User: The site on my target, a bacterial thioesterase domain-containing protein, includes the glutamate that ends the chain. How does this nanobody meet it?

Target: MRKFELKRSDFSYSYKVATRWKDMDSYGHVNNATYLTYFEDARITMIKKWKLKEKSLIVASIKVDYLAQIKHPSSLEVCAKVSRVGGSSFDVLSYIFEEGGDKPVAVSTIVVVCFDYERQRPVRVFPQILEEVKE

Starting nanobody: QVQLVESGGRLVQTGGSLRLSCAASGDTISNYVMGWFRQAPGKEREFVAAIGDRGRRTYYADSVAGRFTISRDNAKNTVALQMNSLKPEDTAIYYCAALRRSSSGELNEYWGQGTQVTVSS

A model of the two together, with the target as the first chain:
């Protein structure tokens, strides 16, 4: 069974980012840690339209599969969607594509918890997230 | 404004099945995301299932995935929750919800009164 076969059209959101010289490590490829910032920018932009109050979400975990190396300069497209909704958490699935490429160079799943910062506890998944299933 | 009335909640034995229905009135549900939430005594209301406005996208809480199926019938203005392999921890009041953004961008939430589901051991 082949992995990571989703296409750009399977995602509800896409964020374009251009690499920078400072993104590269000493081997001349984008540092693995920098990929997390690309994923974060896309996720934050996607979620921003939900208009949640400040301090309402916490990241619980991040998994990244690095599939191909990226060299600067490169134009990237970071695609994101809600891939799972739990009782108090949801997953964001993201693929990074290079411009013109049809296979992802990296894939991420991030678990995000709906959280009450004043009470310091998880709460039910905010209804606003359910708009991501709107067709 | 859409109004939601749940029905079908009752006492069932562990391992049993139950179908909940949500009838909408006052507006069509064709432009709403629909969902089911539940609230057990002493707990906060939690997400159970959601279905997109055209019925192609569904999401389930991990605790019910593979056992529950949400469906909608826009022509009859109803949403259903088929619950199989019921467990005592599924005991709760089940609420139907409808979600839509207004033209001003404000999220409108509409909730039913709930229907009690009790799963006995």
């Amino acid at each position: 069974m082949r992995k990571f076969e989703l296409k750009r059209s399977d995602f509800s959101y896409s964020y374009k980012v251009a690499t920078r010289w400072k993104d590269m490590d000493s081997y001349g490829h984008v540092n693995n840690a920098t990929y997390l910032t690309y994923f974060e920018d896309a996720r934050i932009t996607m979620i921003k339209k939900w208009k949640l109050k400040e301090k309402s979400l916490i990241v619980a975990s991040i998994k990244v599969d690095y599939l191909a190396q990226i060299k600067h300069p490169s134009s990237l497209e970071v695609c994101a969607k809600v891939s799972r909704v739990g009782g108090s958490s949801f997953d964001v699935l993201s693929y990074i594509f290079e411009e013109g490429g049809d296979k992802p160079v990296a894939v991420s799943t991030i678990v995000v918890v709906c959280f009450d910062y004043e009470r310091q506890r998880p709460v039910r998944v905010f209804p606003q997230i359910l708009e991501e299933v709107k067709e | 404004q859409v109004q939601l009335v749940e029905s079908g909640g009752r006492l069932v034995q562990t391992g049993g099945s139950l179908r909940l229905s949500c009838a909408a009135s006052g507006d069509t549900i064709s432009n709403y995301v629909m969902g089911w939430f539940r609230q057990a005594p002493g707990k906060e209301r939690e997400f159970v299932a959601a279905i997109g406005d055209r019925g192609r996208r569904t999401y389930y809480a991990d605790s019910v995935a593979g056992r529950f199926t949400i469906s909608r019938d826009n022509a009859k203005n109803t949403v259903a929750l088929q619950m199989n392999s019921l467990k005592p921890e599924d005991t709760a009041i089940y609420y139907c919800a409808a979600l839509r953004r207004s033209s001003s961008g404000e999220l409108n939430e509409y909730w039913g009164q709930g229907t009690q589901v009790t799963v006995s051991s």

Reply: All structures and outcomes here are computed predictions, with no binding measurements behind them. Numbering runs sequentially along each chain, not by an antibody scheme. That glutamate is target E135, and the binder's CDR2 loop wraps around it. CDR3 meets the helix running from target P127 to V133, while framework residues F37 and F47 lie against target L130.

User: The first round is D53R, in CDR2. The aspartate hydrogen-bonds to the backbone of target E135, despite their like charges. What happens?

Reply: The variant is a poorer predicted binder, so the starting design remains the parent. No reliable pose emerges. Arginine offers a complementary charge, but the aspartate's short reach and hydrogen bond may matter more.

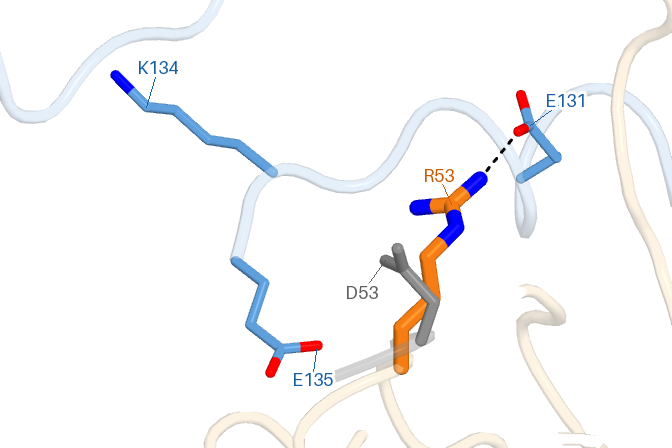
D53R near target E131, K134 and E135, with the old side chain gray, the new one orange and target residues blue. Throughout, dashed lines are the polar contacts of just the one model drawn; some don't hold up in repeat predictions, and the text doesn't count them.

User: What about N31Y/G52F? N31 in CDR1 grazes target K134, and G52 in CDR2 just reaches target V133 and E135.

Reply: That pair gives a far poorer predicted binder, with no dependable placement. A ring replacing glycine could crowd CDR2, though either substitution might be responsible.

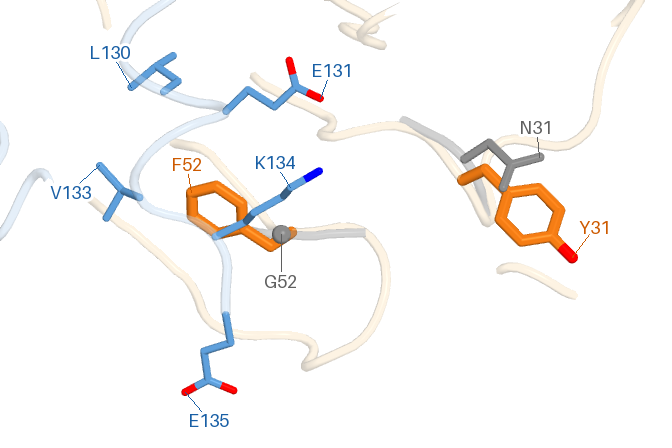
N31Y/G52F beside target V133, K134 and E135.

User: And R54Y? This CDR2 arginine rests against target E135 and hydrogen-bonds to it through its own backbone.

Reply: It is a far poorer predicted binder. The complex is too uncertain to read, but losing a positive charge near the acidic chain end is a plausible cause.

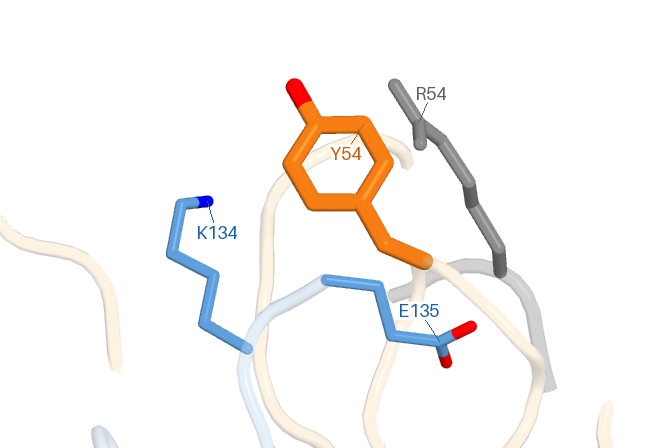
R54Y overlaid on the parent's pose, with target K134 and E135.

User: Next is V33I/Y59W. V33 in CDR1 touches target L130, V133 and K134. Y59 in CDR2 hydrogen-bonds to the backbone of target V82 and lies against S83, R84, V85 and V133.

Reply: Together they make a better predicted binder, which becomes the parent. I33 contacts target E131 and K134. W59 trades the hydrogen bond for packing against target V82 and keeps the other neighbours. Salt bridges also form from binder E44 to target R119 and from binder E109 to target R124. Larger nonpolar side chains may fill the interface better, but neither can be credited alone.

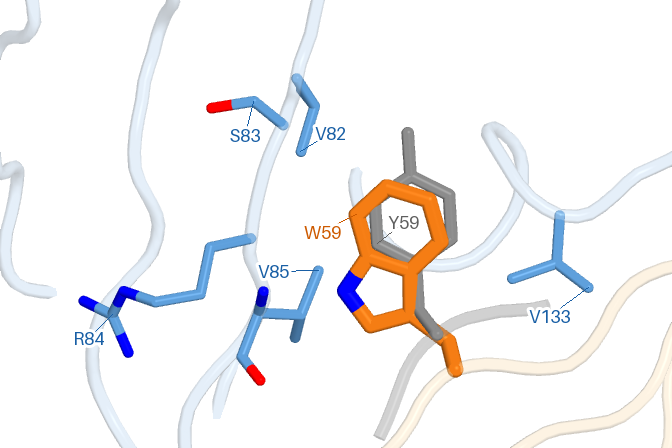
Y59W against target V82, S83, R84, V85 and V133.

User: How does I51D fare? This CDR2 isoleucine only brushes target V133.

Reply: The result is a poorer predicted binder. The nanobody sits differently, and D51 finds no consistent partner on the target. The isoleucine probably supports the nanobody's own fold, a job that suits a charged residue badly.

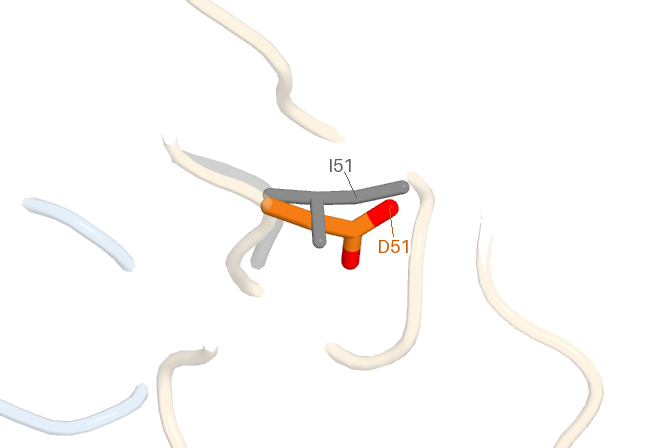
I51D with the parent overlaid on the new pose, and no target residue near enough to draw.

User: What of D53K/R54H? In this parent, D53 sits near the like charge of target E135, and R54 leans on that glutamate.

Reply: This is a far poorer predicted binder, lacking a trustworthy pose. Both positions have already suffered from single substitutions, so the loop may depend on its original pair.

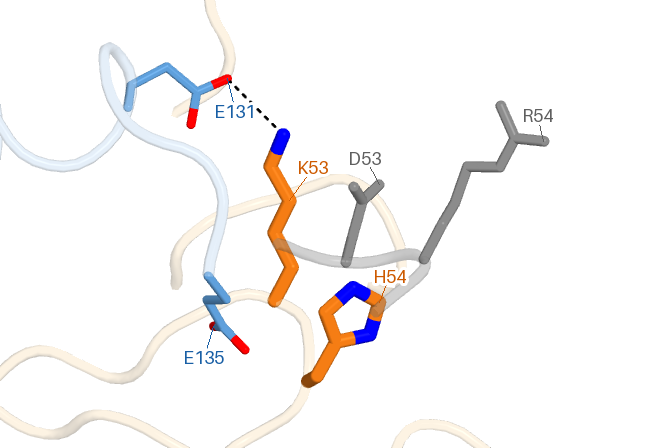
D53K/R54H near target E131 and E135.

User: Then comes A50V, where the CDR2 alanine makes marginal contact with target V133.

Reply: Valine yields a better predicted binder and is carried forward. It packs against target L130 and V133, and binder W59 now reaches L130 too. Some contacts disappear: binder E44 with target R119, W59 with target S83, and A61 with target G86. The added methyl groups likely fill a hydrophobic gap, outweighing those losses.

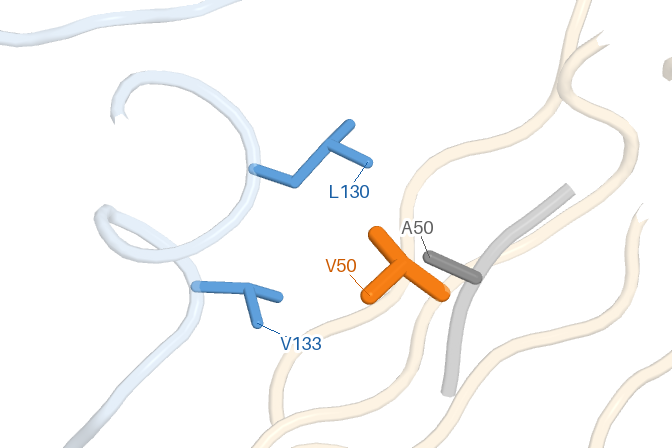
A50V beside target L130 and V133.

User: What does G55K/L107N do? The backbone of G55 in CDR2 hydrogen-bonds to target E135, while L107 in CDR3 covers target P127 and Q128.

Reply: It produces a far poorer predicted binder that cannot be placed with confidence. The turn may need glycine's flexibility, or asparagine may be too polar for the proline surface. This round cannot separate the two.

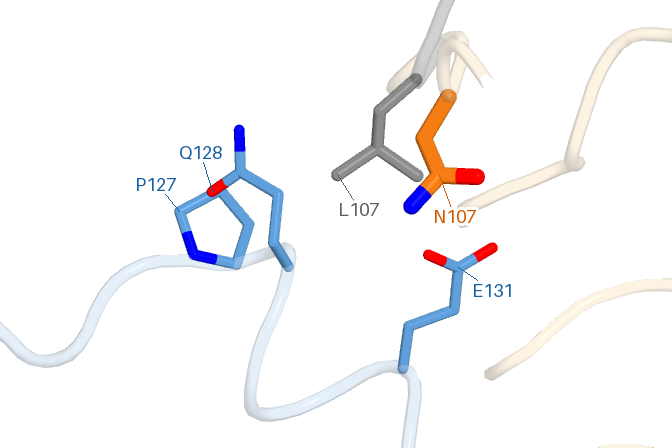
L107N overlaid on the parent's pose, with target P127, Q128 and E131.

User: Consider R57K/W59Y. R57 in CDR2 touches target V133 and E135, and hydrogen-bonds to E135 and the backbones of E132 and K134. W59 contacts target V82, V85, L130, E132 and V133.

Reply: It is about as good a predicted binder as the parent, which stays. K57 keeps arginine's contacts except the bond to target K134. Y59 loses target L130 but regains the hydrogen bond to V82, and binder E44 pairs with target R121. These conservative exchanges seem to preserve the chemistry, though opposing effects could cancel.

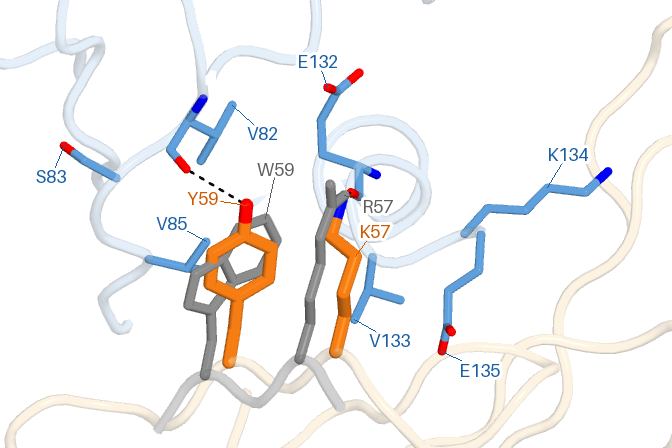
R57K/W59Y with target V82, V85 and E132 through E135.

User: And G52R, at the glycine that skims target V133 and E135?

Reply: A far poorer predicted binder results, without a settled pose. Together with the earlier variant containing phenylalanine here, it suggests there is little room for a large side chain.

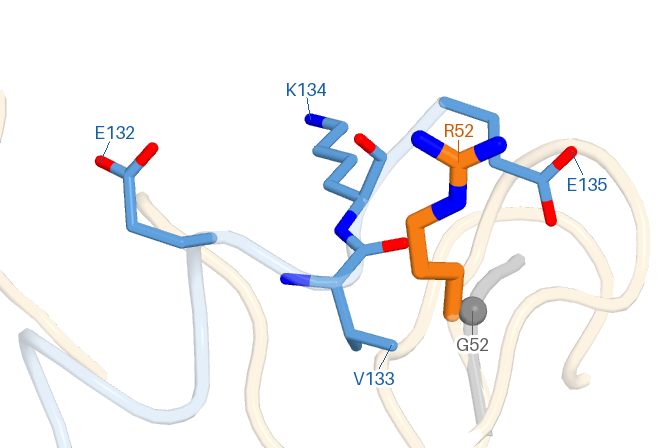
G52R overlaid on the parent's pose, with target E132 through E135.

User: How about T58E/L107E? T58 in CDR2 lightly touches target V133, and L107 sits on target P127 and Q128.

Reply: The pair makes a far poorer predicted binder, and its contacts are unresolved. Extra negative charge may be repelled by target E131, E132 and E135, though neither substitution is tested alone.

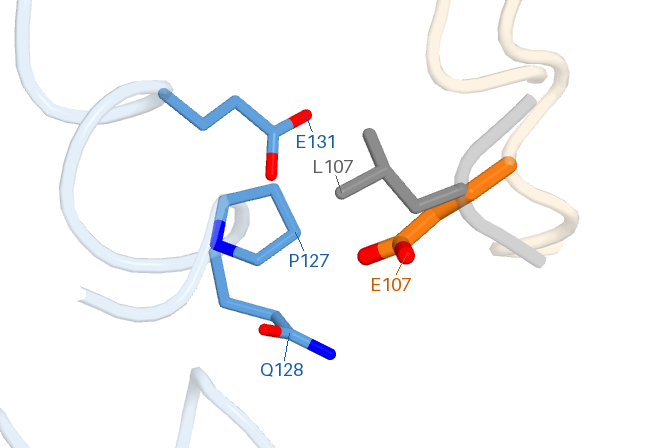
L107E overlaid on the parent's pose, with target P127, Q128 and E131.

User: What happens with D53W? In the current parent, the aspartate hydrogen-bonds to the backbone of target E135.

Reply: Tryptophan gives a far poorer predicted binder, with no credible pose. Bulk could contribute, but what it shares with the arginine and lysine variants is loss of the aspartate.

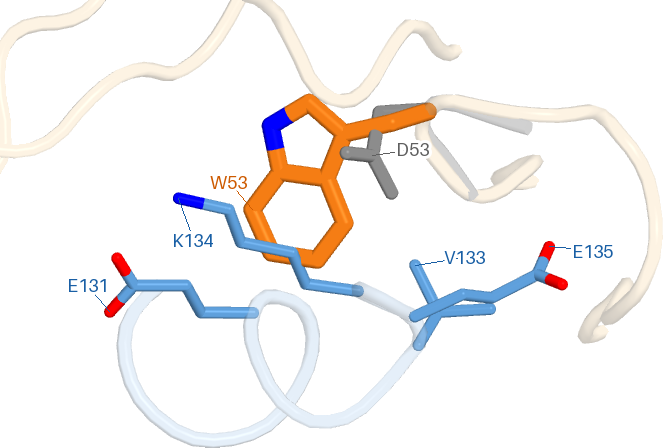
D53W overlaid on the parent's pose, with target E131, K134 and E135.

User: And D53A, which removes both that bonding group and the like charge beside target E135?

Reply: It too is a far poorer predicted binder, and its placement is uncertain. Alanine is small and neutral, so neither crowding nor added positive charge explains the whole series. Aspartate itself probably helps shape the loop around the target's end.

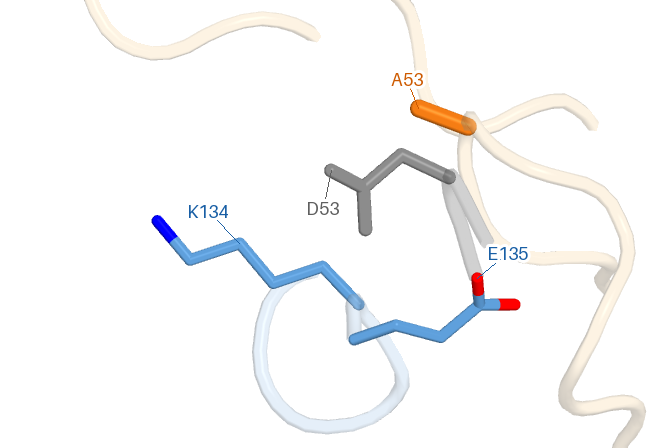
D53A near target K134 and E135.

User: Next is I33L/V50I. Both parent residues touch target L130 and V133, and I33 also meets target E131 and K134.

Reply: As a predicted binder it is essentially unchanged, so the parent is kept. L33 loses target L130, while I50 retains valine's partners. Binder E44 gains a salt bridge to target R121, and binder R45 approaches the like charge of target R124. The patch appears to tolerate similar aliphatic shapes.

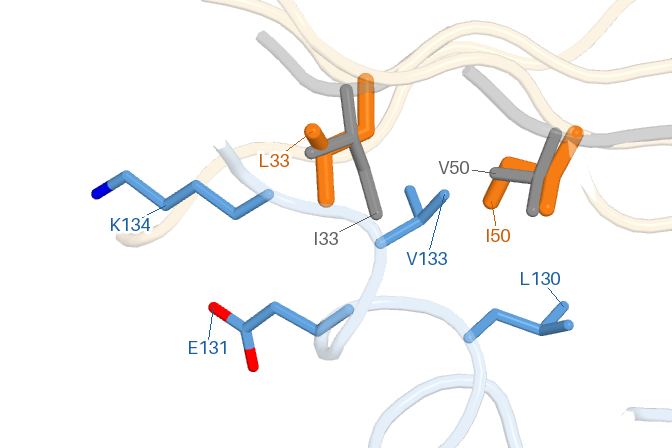
I33L/V50I against target L130, E131, V133 and K134.

User: What about R57D? The arginine lies along target V133 and E135, hydrogen-bonding to E132, K134 and E135.

Reply: Reversing the charge makes a far poorer predicted binder, with no reliable arrangement. Since the variant containing lysine held up, length and positive charge likely suit this acidic stretch.

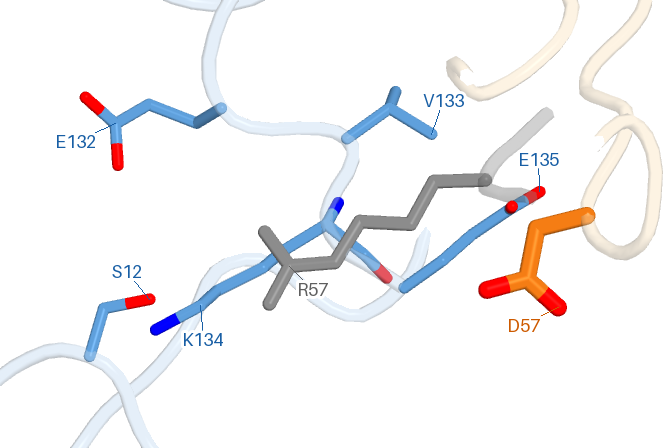
R57D near target S12 and E132 through E135.

User: And R56S/L107I? R56 in CDR2 meets target E135 through packing, a salt bridge and a backbone hydrogen bond. L107 rests on target P127 and Q128.

Reply: This combination is a better predicted binder and becomes the parent. S56 keeps the backbone bond to target E135 and replaces the salt bridge with a side-chain hydrogen bond. I107 adds target E131 to leucine's contacts. Binder L99 now packs against target P127, although binder R45 nears the like charge of target R124. A compact hydrogen-bond donor, a snugger CDR3 or both could explain the gain.

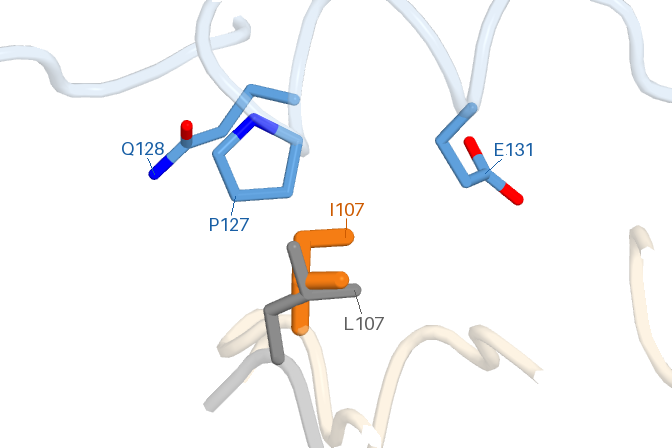
L107I beside target P127, Q128 and E131.

User: How does I33R/R57N do? I33 contacts target L130, E131, V133 and K134. R57 lies against target V133 and E135 and hydrogen-bonds to K134 and E135.

Reply: It is a far poorer predicted binder, with no clear pose. Arginine may disrupt nonpolar packing at position 33, while asparagine gives up reach and charge at 57. Either could be enough.

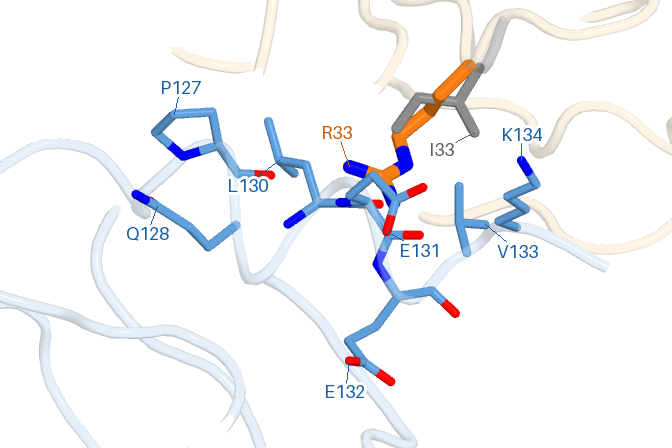
I33R overlaid on the parent's pose, with target L130, E131, V133 and K134.

User: Which design comes out best overall?

Reply: The one carrying V33I/A50V/R56S/Y59W/L107I. It is a far better predicted binder than the start, though its interface is modelled with only moderate confidence.

Final nanobody: QVQLVESGGRLVQTGGSLRLSCAASGDTISNYIMGWFRQAPGKEREFVAVIGDRGSRTWYADSVAGRFTISRDNAKNTVALQMNSLKPEDTAIYYCAALRRSSSGEINEYWGQGTQVTVSS

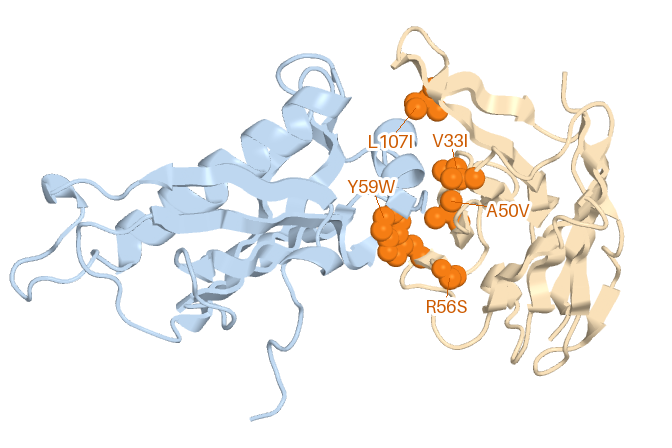
The final complex, with the target pale blue, the binder pale orange and side chains that differ from the start as orange spheres.

User: So what does this target want from a binder?

Reply: The predictions favor a CDR2 loop that cradles target E135 with backbone hydrogen bonds from binder positions 54 to 57. They favor keeping G52, D53 and R54, with a long, positive side chain at 57. Serine fits at 56, and G55 is worth retaining, though both were examined only in paired substitutions.

Around target L130 and V133, they favor branched nonpolar residues at binder positions 33 and 50, with the clearest evidence for V50. An aromatic residue at 59 spans target V82, V85 and V133, and an aliphatic one at 107 covers target P127. Binder F37 and F47 add framework packing, while salt bridges join binder D62 to target R84 and binder R101 to target E131.

The predictions disfavor bulk at binder position 52, aspartate at 51 or 57 and, less certainly, polar or charged residues at 33, 58 or 107 in place of those present. They also disfavor every tested replacement of D53, however awkward its charge looks beside the target's final glutamate.